An aspartate in the middle of a β-strand, with both nonpolar and charged neighbours, marked this site on an SRPBCC family protein from a Solirubrobacterales bacterium. The binder was an antibody Fv, numbered sequentially along each chain. All structures were computed rather than measured, and each edit's effect was inferred from the modelled interface.

Target sequence: MRTFTAHATAASGPHEVVQLLTDPDAIARWAPIPFEVLELDKRQLYPGATVRVRGQLAGQSAEFSVHVLEVSDERLTLVAQGPISIDVEYQLAPARGGSAIRASVSVLGHGLIGRLLAKATEALLAAGALQSSLNRLASQPQTAIAA

Starting design: VH: QVQLVQSGAEVKKPGASVKVSCKASGYLFTSGRLSWVRQAPGQGLEWMGVIDYDGDTQYAQKLQGRVTMTTDTSTSTAYMELRSLRSDDTAVYYCARKIVFDAFVWGQGTTVTVSS VL: DIQMTQSPSSLSASVGDRVTITCRASEDIDDDLSWYQQKPGKAPKLLIYAADTLNTGVPSRFSGSGSGTDFTLTISSLQPEDFATYYCQQFQGPLTFGQGTKLEIK

Predicted structure:
């Protein structure tokens, strides 16, 4: 299983970054793929939450059940389960003037179709999709003023 | 928040079978891989096999033919059955569930003693 | 199958010492390596995952480093409660474990 990692520094503190990681409207602004929330019982993600989404992966529409495991000012973890399984982790630490952020993603597919989708998803990650998404996340609220 | 609770200790005679259960709480029973690992007294950890969320299994070569791993999604319970028990199967048996990446949560262990 | 070789197999050290345990994989496993602590009669306890990520609740004196084939667990200032056996585990295929390092406090 290959893990893709990206790093960025945000001007916001860890608490503010967690707000961007747990707010579906904010996630839509920085996420690496288009998605639609199908089923969500609260406005924010929380430990133990399950969210149904429809996302676009390698040109294909697919449904996922997103299971939120940990949410804190230090870490957010979740697993998206669909035709492939996607593990996601964000690690947050205070840094001079804001936060240091590490994002990690791994993908697992089963059967012929699942393995092909997983390979295609890994190709997008290898092309820099995770780093680009993390850069968008890290630039929330601060870059809007300068532009 | 994921917890794995295993069935109680077992004492068996050589030639018998044992079936150990592992009940999961929280979201994760149907969404990932559950591994079984055993540890003989004074020895290291030995992987026995894995079962995926779709029921696919892979077993350690030395156990192939003697082990069966199954799940019951209605009860969030996984089972490991080891047949034709021998004295060197005496061990603590663990279930371990991948939660994210290579982070695992472990059951408390089930002691299986095989003696004449 | 990926084989994991731990060293040393046993180690004696004093409270306050810096302790280093190494693990070598038979092939490149990227950062798919975990470290566990196991005390007698207990299930293994996850310390480090993804080679260098400290699990929630684990004291900061524990750290992990490495990638590829060579990995290190470090305890920066040994405490009495750190007496245990330590295992590395890889996750690239059938899980395999190092043979363990028994850490004894002098």
């Amino acid at each position: 299983m290959r893990t893709f990692t990206a790093h960025a520094t945000a001007a916001s503190g860890p608490h503010e970054v967690v707000q961007l990681l747990t707010d579906p409207d904010a996630i839509a602004r920085w996420a690496p793929i288009p998605f639609e929330v199908l089923e969500l019982d609260k406005r924010q993600l929380y430990p133990g939450a399950t969210v149904r989404v429809r996302g676009q992966l390698a040109g294909q529409s697919a449904e996922f059940s997103v299971h939120v495991l940990e949410v804190s000012d230090e870490r957010l973890t979740l697993v998206a389960q669909g035709p492939i399984s996607i593990d996601v982790e964000y690690q947050l630490a205070p840094a001079r003037g804001g936060s240091a952020i590490r994002a990690s993603v791994s993908v697992l597919g089963h059967g012929l179709i699942g393995r092909l989708l997983a390979k295609a998803t890994e190709a997008l990650l290898a092309a820099g999709a995770l780093q680009s998404s993390l850069n968008r996340l890290a630039s929330q609220p601060q870059t809007a003023i300068a532009a | 928040q994921v917890q794995l609770v295993q069935s109680g200790a077992e004492v068996k005679k050589p030639g018998a079978s044992v079936k150990v259960s592992c009940k999961a709480s929280g979201y994760l029973f149907t969404s990932g891989r559950l591994s079984w690992v055993r540890q003989a007294p004074g020895q290291g950890l030995e992987w026995m096999g894995v079962i995926d969320y779709d029921g696919d299994t892979q077993y350690a070569q030395k156990l192939q033919g003697r082990v069966t791993m199954t799940t019951d999604t209605s009860t969030s319970t996984a089972y490991m059955e080891l047949r034709s028990l021998r004295s060197d199967d005496t061990a603590v048996y663990y279930c371990a569930r991948k939660i994210v990446f290579d982070a695992f949560v472990w059951g408390q262990g089930t002691t299986v003693t095989v003696s004449s | 199958d990926i084989q994991m070789t731990q060293s040393p197999s046993s180690l004696s050290a004093s409270v306050g010492d810096r302790v280093t345990i190494t693990c070598r994989a038979s092939e490149d496993i990227d950062d798919d390596l975990s470290w566990y602590q196991q005390k007698p009669g207990k299930a293994p306890k996850l310390l480090i995952y993804a080679a260098d990520t400290l699990n929630t609740g684990v004291p900061s004196r524990f750290s992990g480093s490495g990638s590829g084939t060579d990995f290190t667990l470090t305890i920066s200032s040994l405490q009495p409660e750190d007496f245990a056996t330590y295992y590395c585990q890889q996750f690239q295929g059938p899980l395999t474990f190092g043979q363990g390092t028994k850490l004894e406090i002098k």

## Trial 1

The edit heavy p.Phe101His replaced a CDR-H3 ring that lay against target Thr3, Asp87 to Glu89 and Ser104 to Ser106, and made a backbone hydrogen bond to Asp87. Relative to the start, it made the Fv a poorer predicted binder and was dropped. No reliable pose emerged; the smaller, more polar ring may have covered this patch less well.

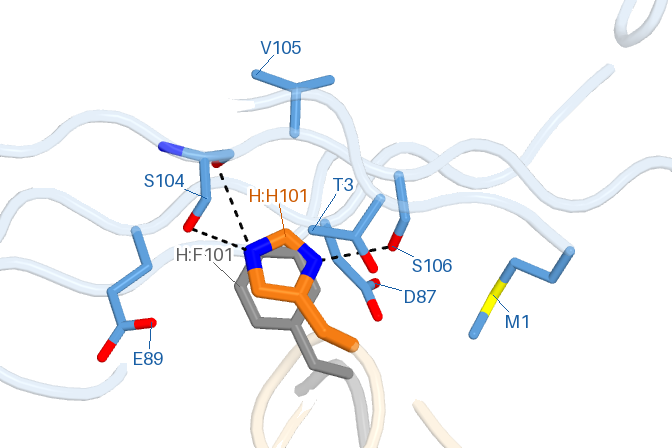
Heavy p.Phe101His near target Asp87, Glu89 and Ser104 to Ser106, with the old side chain gray, the new one orange and the target blue. These views use one predicted model apiece and draw its polar contacts as dashes; the text goes by what most predictions agree on, which may be fewer bonds.

## Trial 2

The edit light p.Asp32Ser changed a CDR-L1 residue that grazed target Met1. Its effect on predicted binding was neutral, and it was not kept. Serine was equally peripheral, which probably explained the indifference.

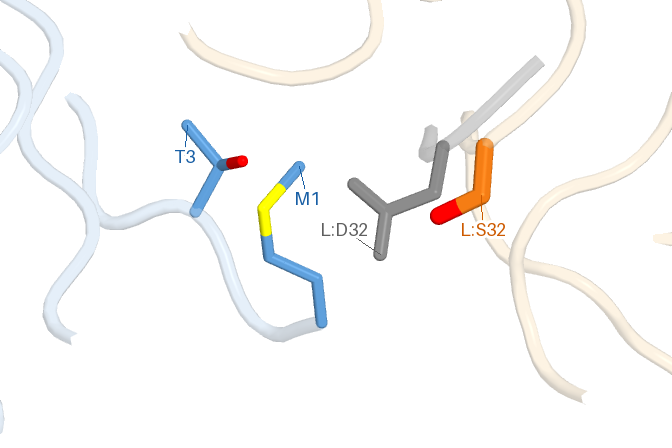
Light p.Asp32Ser beside target Met1 and Thr3.

## Trial 3

Heavy p.Val100Asp and light p.Thr56Tyr were made together. In CDR-H3, Val100 had rested on target Leu69 and Asp87; in CDR-L2, Thr56 had hydrogen-bonded to target Glu70 and Arg75. In silico, affinity declined sharply, and both edits were discarded. The complex could not be modelled reliably. A carboxylate beside target Asp87 could have been repelled, and tyrosine could have disrupted the threonine's bonds, but neither edit was tested alone.

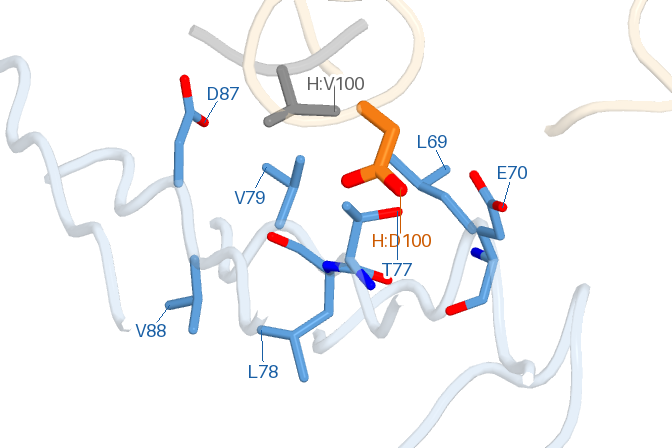
Heavy p.Val100Asp, laid onto the earlier design's pose, near target Leu69, Thr77, Val79 and Asp87.

## Trial 4

The edit light p.Asp31Asn removed a charge from a CDR-L1 residue that just reached target Thr3. The prediction was an improvement on the start, and this variant became the best design so far. Asn31 lightly brushed target Thr3 and Arg102, while heavy Val100 gained contact with target Thr77. A neutral amide may have suited this edge better, although such faint contacts explained little.

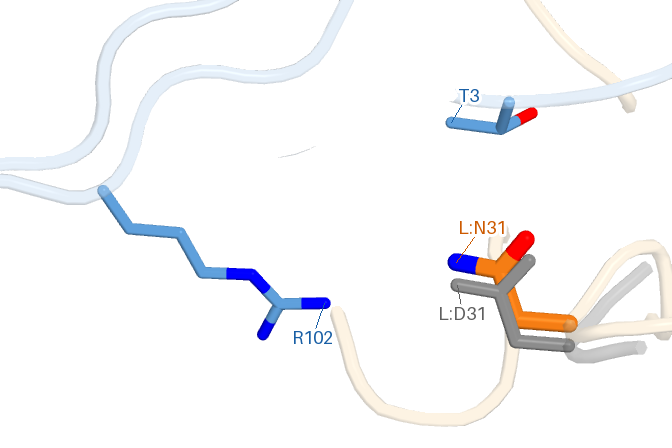
Light p.Asp31Asn near target Thr3 and Arg102.

## Trial 5

The edit heavy p.Phe101Arg replaced the ring spanning the target's Asp87 and Ser104 strands. The mutant looked like a large step backward in predicted binding and was rejected. It yielded no dependable pose. A long, flexible cation was probably a poor substitute for a compact ring, despite the acidic residues nearby.

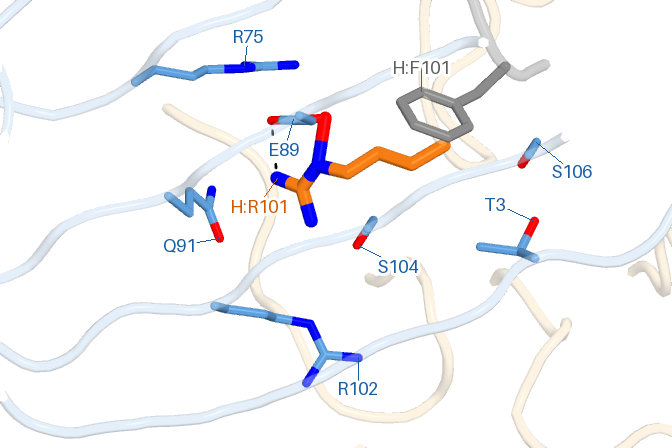
Heavy p.Phe101Arg among target Arg75, Glu89, Arg102 and Ser104.

## Trial 6

The edit light p.Leu54Val shortened a CDR-L2 residue whose backbone hydrogen-bonded to target Arg75. It did not appreciably alter predicted binding, and leucine stayed. Valine made the same bond, as expected of a main-chain contact.

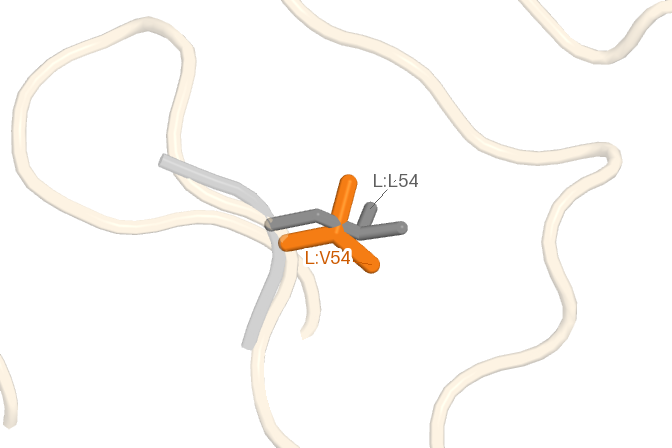
Light p.Leu54Val, with no target residue close enough to be drawn.

## Trial 7

The edit heavy p.Val100Ile enlarged a side chain then touching target Leu69, Thr77, Val79 and Asp87. Relative to the best design so far, it made the Fv a better predicted binder and was carried forward. Isoleucine kept those partners, and heavy Tyr27 gained contact with target Leu69. The extra carbon plausibly filled this partly nonpolar surface more fully.

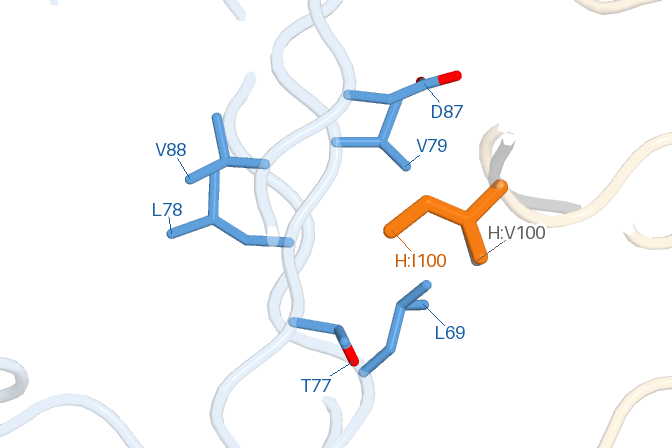
Heavy p.Val100Ile against target Leu69, Thr77, Val79 and Asp87.

## Trial 8

The edit heavy p.Ile100Leu moved the branch point of the side chain covering that same surface. Its effect on modelled binding was neutral, so isoleucine remained. Leucine lost target Val79 but kept Leu69, Thr77 and Asp87, suggesting that nonpolar bulk mattered more than exact shape.

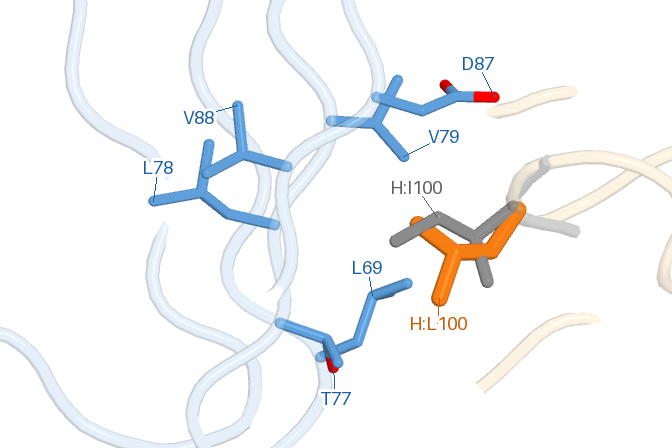
Heavy p.Ile100Leu against target Leu69, Thr77, Val79 and Asp87.

## Trial 9

Heavy p.Phe101His was tried again, together with light p.Asp30Tyr. Phe101 still spanned the target's strands, while Asp30, in CDR-L1, skimmed target Met1 and Arg2. In silico, affinity improved over the best design so far, and both edits were retained.

His101 kept the backbone bond to target Asp87 and added hydrogen bonds to Ser104 and Ser106, though it no longer reached Val88 or Glu89. Tyr30 lay against target Arg2. Light Asn31 now bonded to the backbone of target Thr3, heavy Tyr53 bonded to that of Gly82, and heavy Lys98 met Leu108. Heavy Ile100 lost target Leu69 and Val79, and light Leu54 lost its bond to Arg75. Histidine's ring nitrogens plausibly suited the serine hydroxyls, but neither edit could be credited alone. The contrast with trial 1 suggested a dependence on the surrounding sequence.

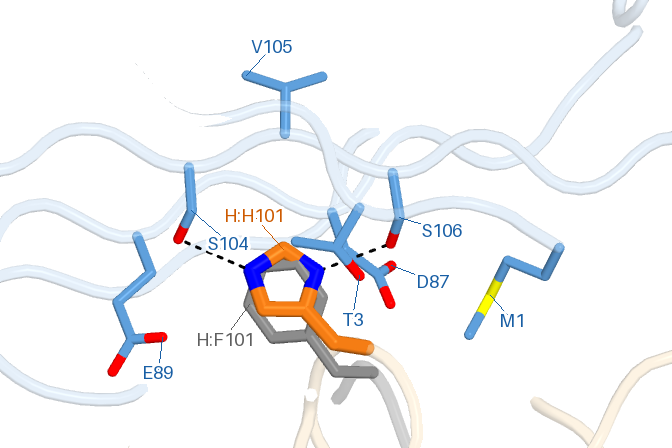
Heavy p.Phe101His near target Thr3, Asp87, Ser104 and Ser106.

## Trial 10

The edit light p.Asp32Ser was repeated, with the aspartate still only grazing target Met1. The prediction was an improvement on the best design so far, and serine was kept. It hydrogen-bonded to the Met1 backbone. Heavy Phe29 gained target His67 and heavy His101 gained Glu89, while light Gln92 lost its packing against Met1. The intervening edits may have brought the hydroxyl within reach of a bond absent in trial 2.

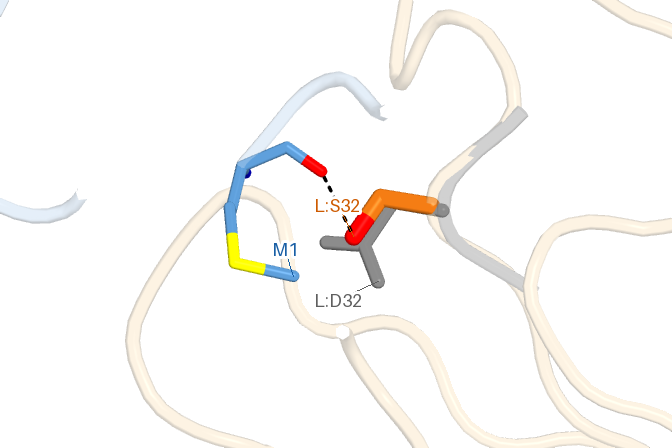
Light p.Asp32Ser beside target Met1.

## Trial 11

The edit light p.Asn31Gln lengthened a residue that touched target Thr3 and hydrogen-bonded to its backbone. The mutant looked like a step backward in predicted binding and was set aside. Glutamine lost that bond and merely brushed target Thr5. Light Gln92 gained a main-chain bond to target Met1, but light Ala50 lost Thr3 and heavy Phe29 lost His67. The longer arm probably carried the amide past its partner.

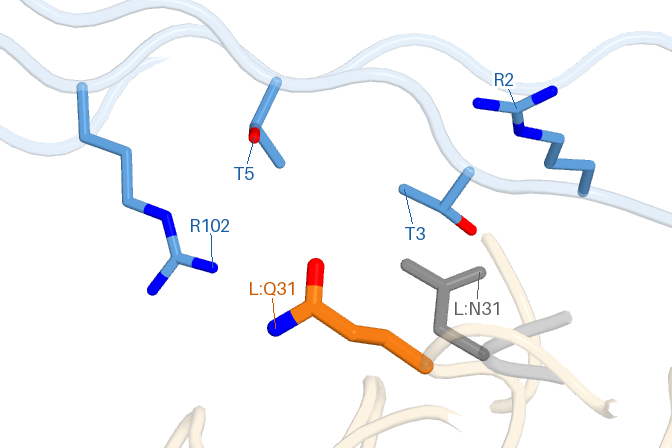
Light p.Asn31Gln near target Thr3, Thr5 and Arg102.

## Trial 12

The edit light p.Tyr30Asp restored the original residue where tyrosine had lain against target Arg2. It left predicted binding about the same, and tyrosine stayed. Aspartate also contacted Arg2, although heavy His101 lost target Glu89. Tyrosine was thus apparently dispensable in this background, even with histidine at heavy 101.

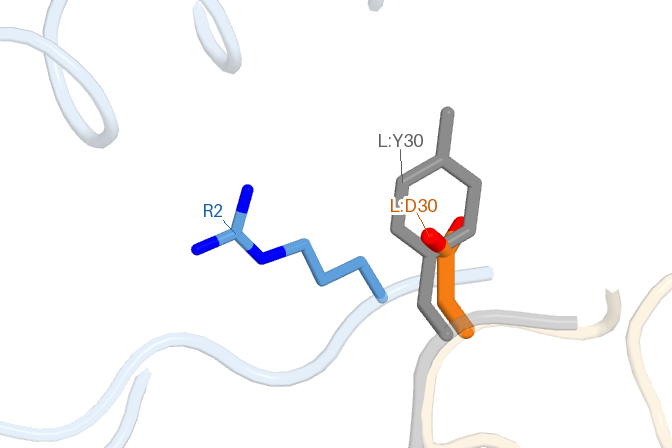
Light p.Tyr30Asp beside target Arg2.

## Trial 13

Light p.Tyr49Lys and light p.Asp52Glu were combined. Framework Tyr49 had hydrogen-bonded to target Arg75 and Glu89, and Asp52, in CDR-L2, had formed a salt bridge with target Arg102. The pair made the Fv a far poorer predicted binder than the best design so far, and neither was kept. No trustworthy pose was obtained. Lysine may have been repelled by the arginines, or glutamate may have overshot the bridge; their effects were not separated.

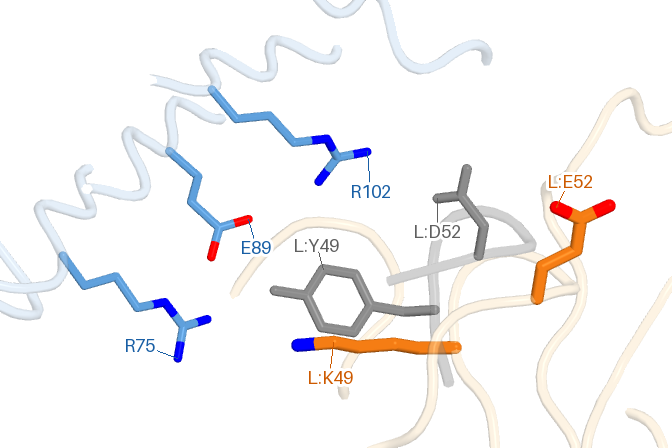
Light p.Tyr49Lys and light p.Asp52Glu near target Arg75, Glu89 and Arg102.

## Trial 14

The edit light p.Asn31Ile replaced the amide bonded to the backbone of target Thr3. Its effect on predicted binding was detrimental, so asparagine was retained. Isoleucine touched Thr3 without a hydrogen bond. Light Leu54, Thr56 and Gln92 gained bonds to target Arg75, Glu70 and Met1, respectively, but light Thr53 lost Arg102, light Ala50 lost Thr3 and heavy His101 lost Glu89. Nonpolar contact apparently could not replace a well-placed amide.

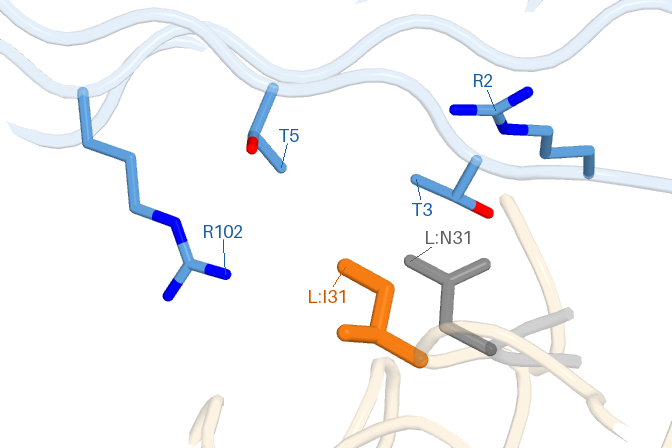
Light p.Asn31Ile near target Thr3, Thr5 and Arg102.

## Final design and target preferences

The best design overall came from trial 10 and carried heavy p.Val100Ile and p.Phe101His with light p.Asp30Tyr, p.Asp31Asn and p.Asp32Ser. Its interface was modelled with confidence, and its predicted binding was far better than that of the start.

Final sequence: VH: QVQLVQSGAEVKKPGASVKVSCKASGYLFTSGRLSWVRQAPGQGLEWMGVIDYDGDTQYAQKLQGRVTMTTDTSTSTAYMELRSLRSDDTAVYYCARKIIHDAFVWGQGTTVTVSS VL: DIQMTQSPSSLSASVGDRVTITCRASEDIYNSLSWYQQKPGKAPKLLIYAADTLNTGVPSRFSGSGSGTDFTLTISSLQPEDFATYYCQQFQGPLTFGQGTKLEIK

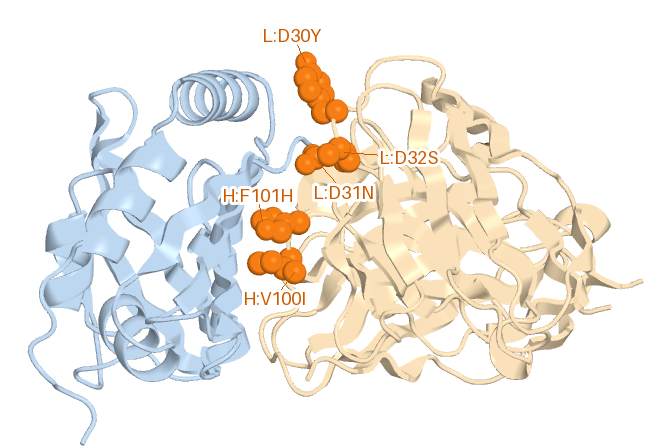
The final complex, with the target pale blue, the binder pale orange and side chains differing from the start as orange spheres.

The predictions favored a CDR-H3 centred on target Asp87, with a salt bridge from heavy Lys98, isoleucine or leucine at heavy 100 and a compact ring at heavy 101. Histidine there bonded to target Ser104 and Ser106, but was favored only alongside other edits. At the target's N-terminus, they favored short, neutral hydrogen-bonding residues: light Asn31 for the Thr3 backbone and, in the later background, light Ser32 for that of Met1. Light 30 and 54 tolerated the alternatives tried.

They also favored keeping light Tyr49 against target Arg75 and Glu89, and light Asp52 against Arg102, though these were changed only together. Choices to avoid were arginine at heavy 101; aspartate, glutamine or isoleucine at light 31; and, on evidence from a paired edit only, aspartate at heavy 100 with tyrosine at light 56.